Designing a Minibinder Against a PH Domain-Containing Protein

Water-repelling side chains mingle with charged ones on the surface considered here, so a binder must cover the first kind without stranding the second away from water or a polar partner. The target is a PH domain-containing protein from Euteleosteomorpha, possibly just one domain of it, and the binder has 69 residues in three helices.

Target sequence: MKLNERSVAHYATCDSPPDKTGFLFKKGERNTAYHRRWFVLKGNMLFYFEDRDSREPIGVIVLEGCTVELCDSVEEFAFAIKFDCAKSRVYKLVAESQASMESWVKALSRASFDYMRLVVKELERQLEEIQEAAGGRWRWAAGKAQTIPA

Starting binder: SLKERLEKIEEILEEIRKEFFEQMYINFRLAQSNPEFAEIFGSPRYKRLPAEVYDKITRLGSFVKEALQ

The two are predicted to dock like this:
């Protein structure tokens, strides 16, 4: 998803620390040549700049409703960010090494509320397991036999 | 032990809770300063999912905290 450059410049340069930064090669919008871009991951937003010293980002990718997949392409260390919506958007990226590619794919895959939901769902499953092991007869807390809302 | 398992779950929940509120704060600041972000974060998709995560973090956090008392 593309945003207005003015709208992304303020956040991309503000005081919040980035989660990950680095160079990646990005394929142009019309499936043209790859261009080397400086990437800045902040929360669920992936900003990219023409250069490390650029004061305004070229664009932003909001990492919701997407998957990160390895590419079957001629370029080594290629991966893509694919969006699930109609007119699926695809961003093709190439890292400088296998380690860089793996690190980026991991960071981008974890950058969403969908990921947080999956983690919390797994913790819920673990709590249910603990409760079952403890006999499965009550809610936790001494003296508090509370009714769970239906 | 059950206590140790509960303490680990509490630790991970607190990490997720911290990350969640940091992201919500960022989204709020962007929406306050920029109409394009306000439109995106105000859409049903971007409102419903954070609400689901918040509800679950809160309910599980309360449960684990009480269980550890």
């Amino acid at each position: 998803m593309k945003l207005n450059e003015r709208s992304v410049a303020h956040y991309a340069t503000c005081d919040s620390p980035p989660d990950k930064t680095g160079f990646l090669f990005k394929k142009g919008e019309r499936n043209t040549a790859y261009h080397r871009r400086w990437f800045v991951l902040k929360g669920n937003m992936l900003f990219y700049f023409e250069d490390r010293d650029s004061r305004e980002p070229i664009g932003v990718i909001v990492l919701e409703g997407c998957t990160v997949e390895l590419c079957d392409s001629v370029e080594e260390f290629a991966f893509a960010i694919k969006f699930d919506c109609a007119k699926s958007r695809v961003y093709k990226l190439v890292a400088e090494s296998q380690a860089s590619m793996e690190s980026w794919v991991k960071a981008l895959s974890r950058a969403s509320f969908d990921y947080m939901r999956l983690v919390v769902k797994e913790l819920e499953r673990q709590l249910e397991e603990i409760q079952e092991a403890a006999g499965g007869r009550w809610r936790w807390a001494a003296g508090k036999a509370q009714t769970i809302p239906a | 032990s059950l206590k140790e398992r509960l303490e680990k779950i509490e630790e991970i929940l607190e990490e997720i809770r911290k990350e969640f509120f940091e992201q919500m704060y960022i989204n709020f600041r962007l929406a306050q300063s920029n109409p394009e972000f306000a439109e995106i974060f105000g859409s049903p998709r971007y409102k419903r999912l954070p609400a689901e995560v918040y509800d679950k973090i809160t309910r599980l956090g309360s449960f684990v905290k009480e269980a550890l008392q």

All structures and outcomes are inferred from computer predictions of the complex, not measured. Each round makes two substitutions in the parent, the best binder so far, and only a variant that improves on the parent replaces it.

Round 1 combines p.Ile16Leu and p.Asn34Arg, and is predicted to be neutral. In helix 1, leucine meets target Val119 just as its isomer did. Arg34, in the following loop, reaches target Val8, where asparagine only grazed target Ser7. Small contacts lapse elsewhere, and the parent stays.

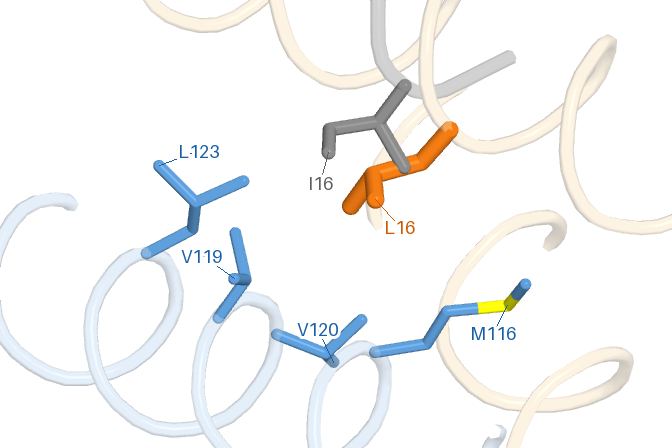
The p.Ile16Leu site near target Met116, Val119, Val120 and Leu123, with the old side chain gray, the new one orange and target residues blue. These views use one predicted model apiece and draw its polar contacts as dashes; the text counts only contacts that most of the models share.

With p.Leu2Phe and p.Phe63Trp in round 2, computed binding holds level. Phe2 extends the reach of helix 1 from target Ala134 to Ile130 and Ala133. In helix 3, Trp63 keeps target Leu127 but trades target Trp140 for Glu128 and Gln131. The larger side chains bring no evident advantage and are discarded.

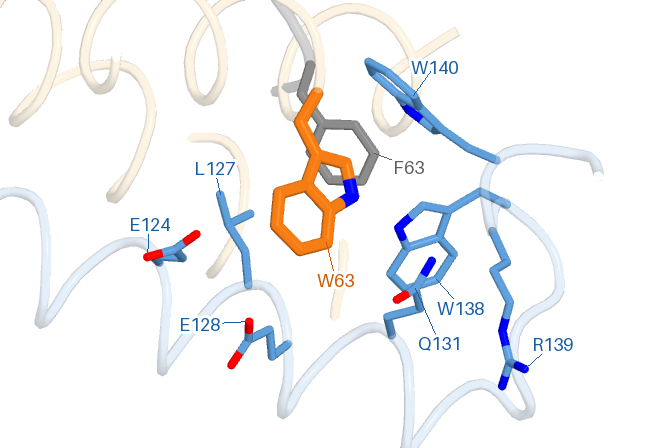
The p.Phe63Trp substitution beside target Leu127, Glu128, Gln131 and Trp140.

Round 3 pairs p.Ile12Tyr with p.Phe41Gly, for no predicted change. Tyrosine takes over isoleucine's contact with target Leu123. Glycine strips helix 2 of a ring that rested on target Met45, and binder Gln23 exchanges its hydrogen bonds to target Asn44 for one to the target's Ala111 backbone. The parent is retained.

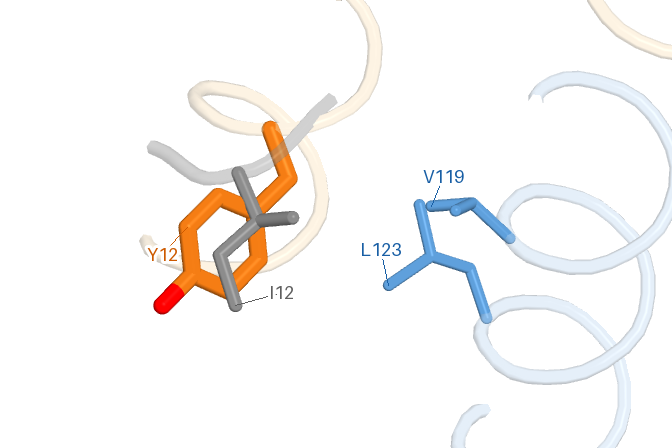
The p.Ile12Tyr substitution with target Val119 and Leu123.

In round 4, p.Leu6His and p.Arg29Leu, both in helix 1, leave computed binding about where it was. Histidine is more polar than leucine but still lies against target Ile130, while neither residue at binder position 29 engages the target consistently. Neither is kept.

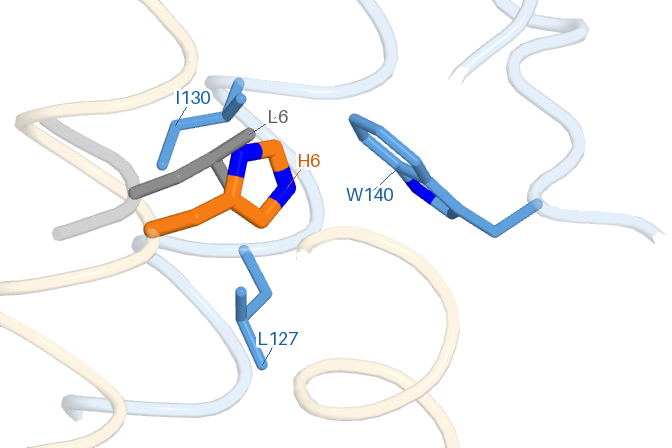
The p.Leu6His substitution near target Leu127, Ile130 and Trp140.

Round 5 introduces p.Ile16Thr and p.Asn34Ser, and computed binding goes up. Threonine, branched like isoleucine but smaller and more polar, touches target Met116 instead of Val119. Ser34 finds no lasting partner. The smaller residue may seat helix 1 better, but the contacts neither explain the gain clearly nor divide the credit. This variant becomes the parent.

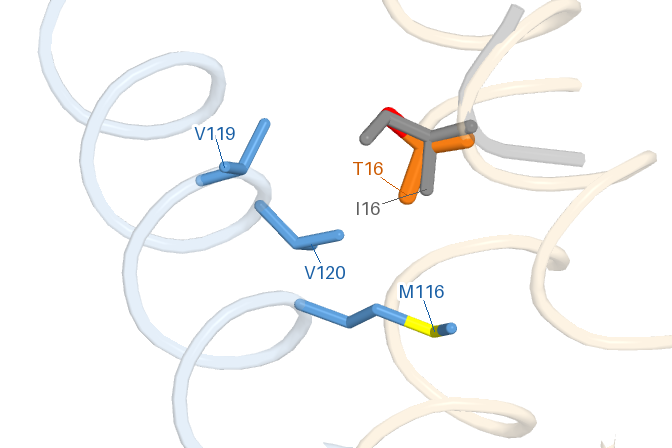
The p.Ile16Thr substitution with target Met116, Val119 and Val120.

The pair in round 6, p.Leu6Tyr and p.Phe20His, is predicted to be deleterious. Tyr6 adds target Leu127 and Trp138 to the existing Ile130 contact and hydrogen-bonds to target Gln131. His20 remains against target Phe113 and Met116, but puts a polar ring on a hydrophobic patch. The binder settles differently, losing the salt bridge from its Arg5 to target Glu129 and forming one from its Arg17 to target Glu124. Either substitution could be responsible, and both are dropped.

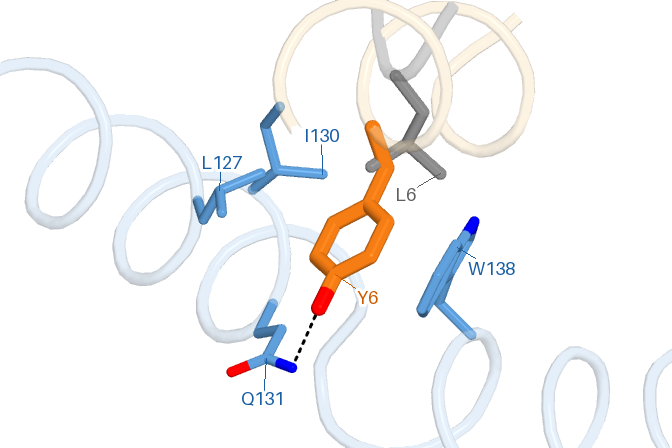
The p.Leu6Tyr substitution among target Leu127, Ile130, Gln131 and Trp138.

Round 7 tests p.Leu13Phe with p.Arg59Glu, and the predicted effect is neutral. Phenylalanine preserves the nonpolar contact from helix 1 to target Leu123. In helix 3, glutamate gives up arginine's contact with target Trp140 at no apparent cost. The parent stands.

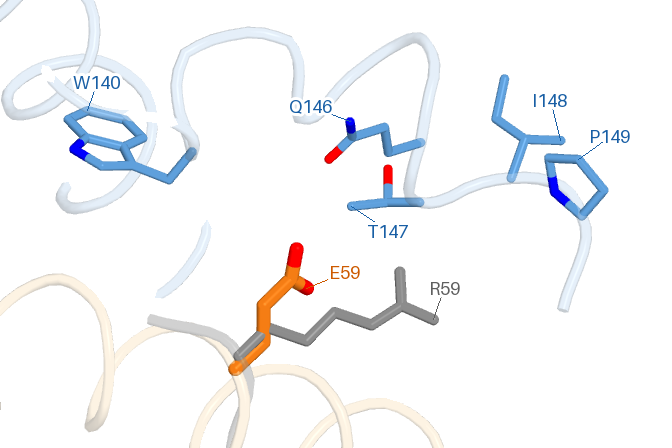
The p.Arg59Glu substitution near target Trp140 and Gln146 to Pro149.

Round 8 repeats p.Leu13Phe, now with p.Ile57Arg, and gives a large predicted loss. The binder can no longer be placed reliably, so the new contacts are unknown. Since Phe13 was tolerated in round 7, suspicion falls on Arg57, which puts a long, charged side chain where isoleucine in helix 3 met nonpolar target Val120. The variant is rejected.

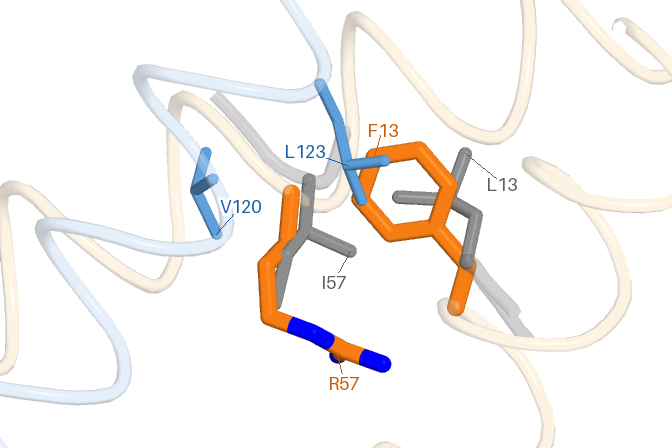
The p.Ile57Arg and p.Leu13Phe substitutions with target Val120 and Leu123.

Computed binding is essentially unchanged by p.Phe63Ser and p.Ala67Asp in round 9. These residues near the end of helix 3 abandon nonpolar contacts with target Leu127, Trp138 and Trp140, and both hydrogen-bond to target Gln131 instead. This edge seems to accept either chemistry, and the parent is unchanged.

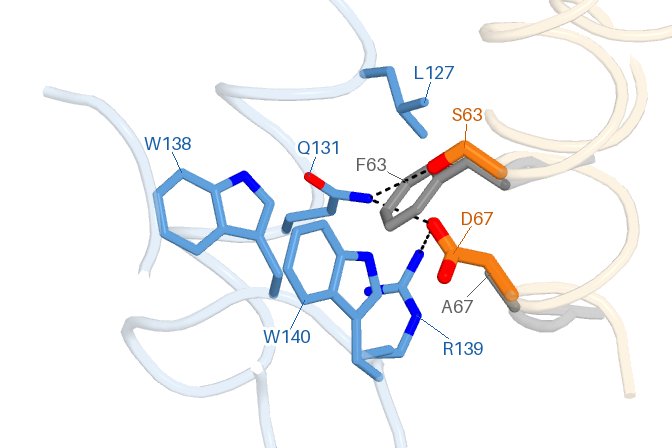
The p.Phe63Ser and p.Ala67Asp substitutions near target Leu127, Gln131, Trp138 and Trp140.

Round 10, with p.Glu36Ser and p.Leu49Phe, yields a predicted gain. In helix 2, glutamate lay against target Leu3, whereas serine hydrogen-bonds to target Glu5, as binder Ser34 now does too. Removing a negative charge may ease the approach to this acidic residue. In helix 3, Phe49 keeps leucine's partners, target Phe113, Asp114 and Arg117, and its broad ring may cover them better. Either could account for the gain, and both enter the parent.

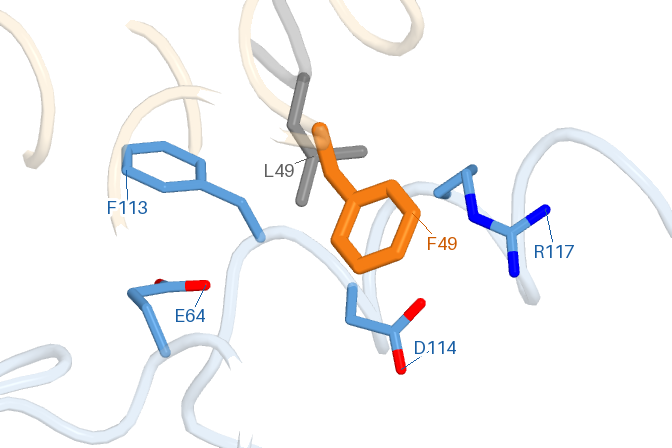
The p.Leu49Phe substitution beside target Glu64, Phe113, Asp114 and Arg117.

Round 11 brings p.Ser33Thr and p.Tyr46Phe, which are predicted to be neutral. At the end of helix 1, threonine still hydrogen-bonds to target Ser7. In helix 3, Phe46 retains tyrosine's contacts with target Val62, Glu64 and Phe113, suggesting that the hydroxyl is dispensable. Neither is adopted.

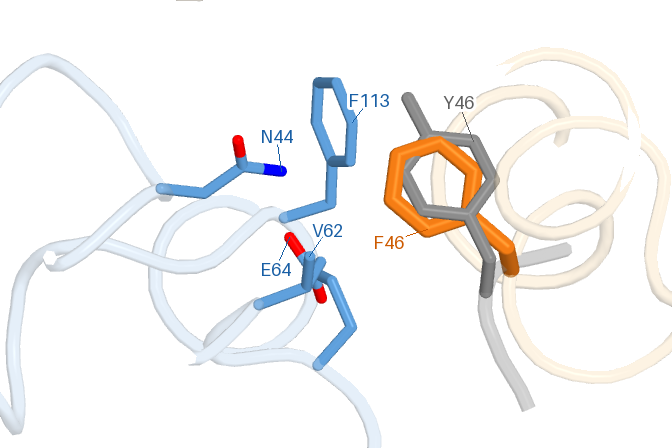
The p.Tyr46Phe substitution among target Asn44, Val62, Glu64 and Phe113.

In round 12, p.Phe20Met and p.Met24Ala send computed binding sharply down. Both original helix 1 residues pressed against target Phe113. Met20 now holds only target Met116, Ala24 scarcely reaches the ring, and binder Gln23 loses its hydrogen bond to the target's Asn44 backbone. Uncovering Phe113 is the likely cost, though the two shares cannot be separated. The parent stays.

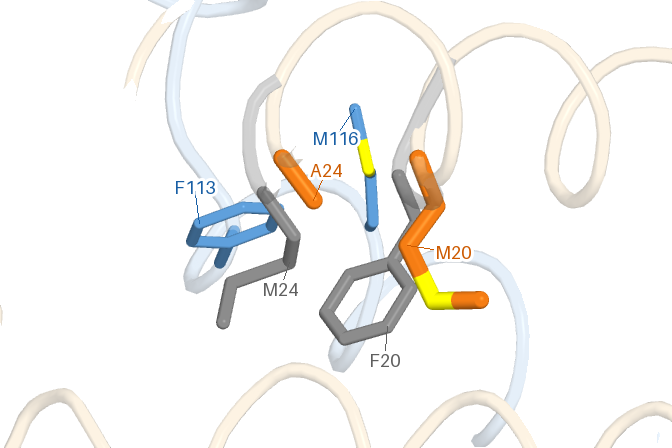
The p.Phe20Met and p.Met24Ala substitutions with target Phe113 and Met116.

Round 13 joins p.Glu19Arg to p.Ser33Thr and is predicted to be beneficial. In helix 1, glutamate only brushed target Met116, but arginine forms a salt bridge with Asp19 on a target strand. Thr33 keeps the backbone hydrogen bond to target Ser7. Because Thr33 brought no gain in round 11, the charge reversal is the likelier cause. Both are carried forward.

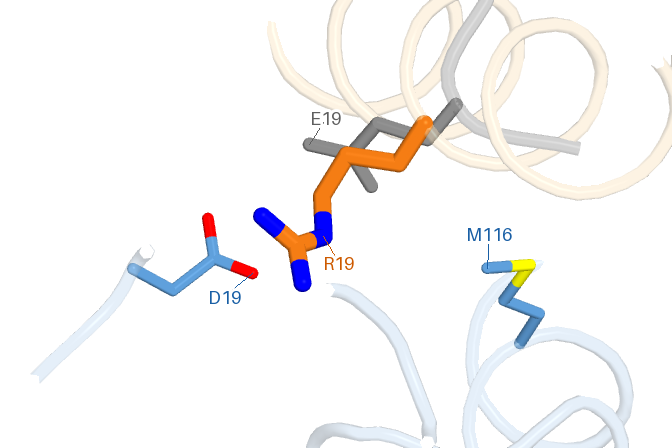
The p.Glu19Arg substitution with target Asp19 and Met116.

A predicted loss follows p.Lys56Glu and p.Phe63Glu in round 14. In helix 3, lysine lay along target Val120 and Lys121 and formed a salt bridge with target Glu124. Glutamate forfeits that bridge and brings a like charge near the acid. Glu63 loses target Trp138 and hardly meets Leu127. Position 63 has tolerated very different residues, so Glu56 is the stronger suspect. Both are discarded.

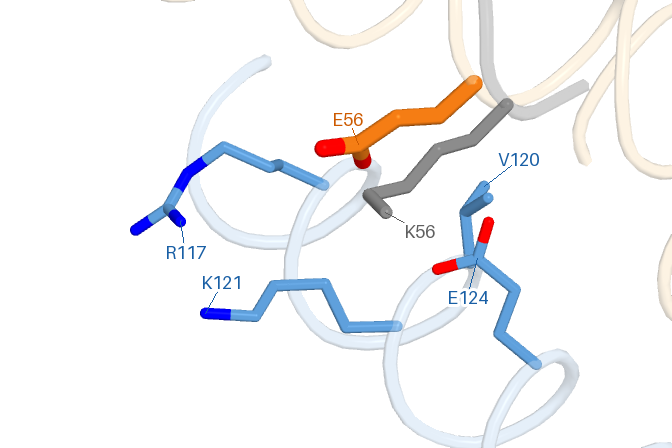
The p.Lys56Glu substitution near target Arg117, Val120, Lys121 and Glu124.

Round 15 makes two conservative substitutions in helix 1, p.Arg19Lys and p.Leu30Ile, and computed binding goes down. Lysine keeps the positive charge but loses the salt bridge to target Asp19, perhaps for want of arginine's reach and forked tip. Ile30 still meets target Tyr11 and Met45, although binder Ser34 and Ile40 lose their holds on target Glu5 and Met1. Either change may contribute, and the parent remains.

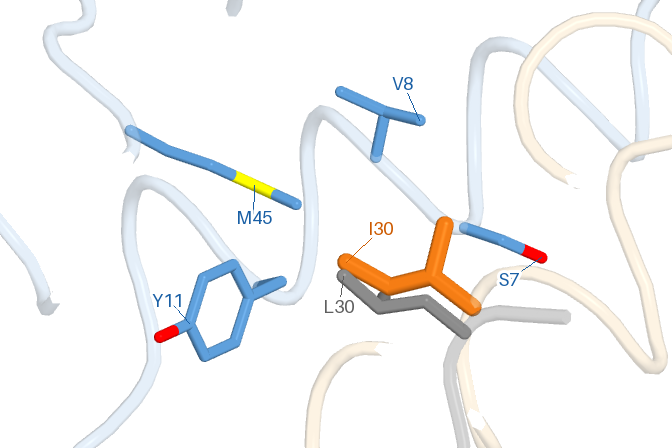
The p.Leu30Ile substitution among target Ser7, Val8, Tyr11 and Met45.

Round 16 pairs p.Phe37Leu with p.Phe63Glu, for neither a predicted gain nor a loss. In helix 2, the smaller leucine keeps target Val8 but releases Leu3 and Met45. Glu63 again loses target Trp138, while holding Leu127. Its tolerance here further implicates Glu56 in round 14. The variant is set aside.

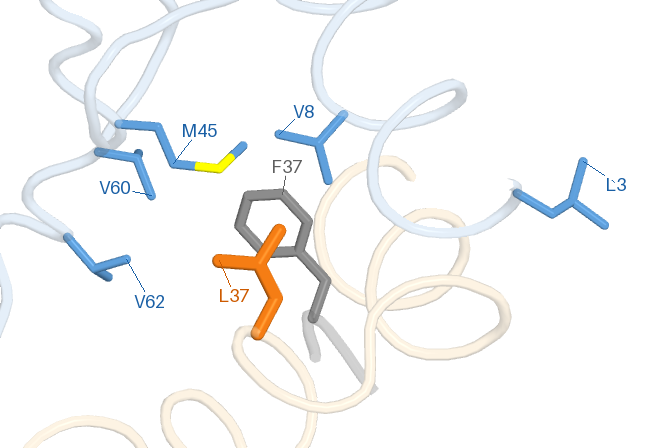
The p.Phe37Leu substitution near target Leu3, Val8, Met45, Val60 and Val62.

In round 17, p.Lys3Phe and p.Ala67Met are predicted to be neutral. Position 3 in helix 1 has no persistent partner either way. Met67 adds target Leu127 to alanine's contact with target Trp138, but this extra nonpolar contact does not displace the parent.

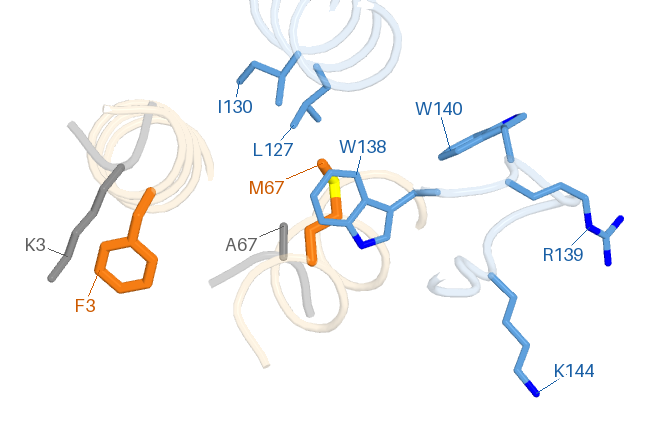
The p.Ala67Met and p.Lys3Phe substitutions, shown with target Leu127, Ile130, Trp138 and Trp140.

The best design is therefore the parent established in round 13, carrying p.Ile16Thr, p.Glu19Arg, p.Ser33Thr, p.Asn34Ser, p.Glu36Ser and p.Leu49Phe. Its computed binding is far better than that of the starting binder, and its interface is modelled with confidence.

Final binder: SLKERLEKIEEILEETRKRFFEQMYINFRLAQTSPSFAEIFGSPRYKRFPAEVYDKITRLGSFVKEALQ

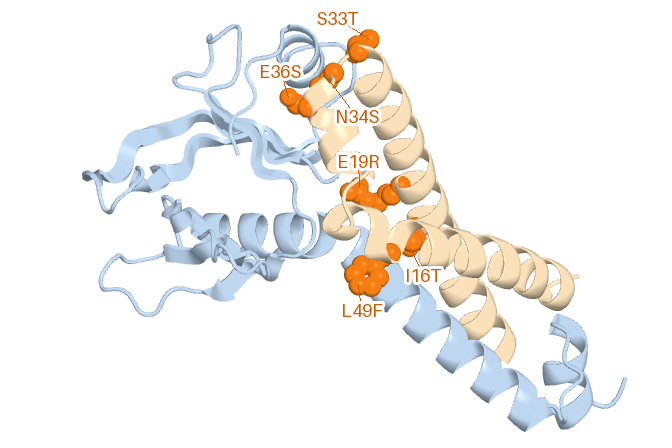
The whole final complex, with the target pale blue, the binder pale orange and side chains that differ from the start as orange spheres.

For this target, the predictions favor a hydrophobic core with well-placed polar partners around it. Binder Phe20, Met24 and Phe49 cover target Phe113, and nonpolar residues at binder positions 9, 13, 57 and 60 follow the target helix along Val120, Leu123 and Leu127. Around this core, they favor arginine at binder position 19 for target Asp19, lysine at 56 for target Glu124, and serines at 34 and 36 for target Glu5, with threonine at 16 beside target Met116. Since substitutions came in pairs, each preference is an inference.

The predictions argue against shrinking binder residues 20 and 24 together, placing arginine at 57 or acid at 56, and assuming that lysine can replace arginine at 19. Binder positions 2, 3, 63 and 67 appear permissive, and extra bulk there earns no computed benefit.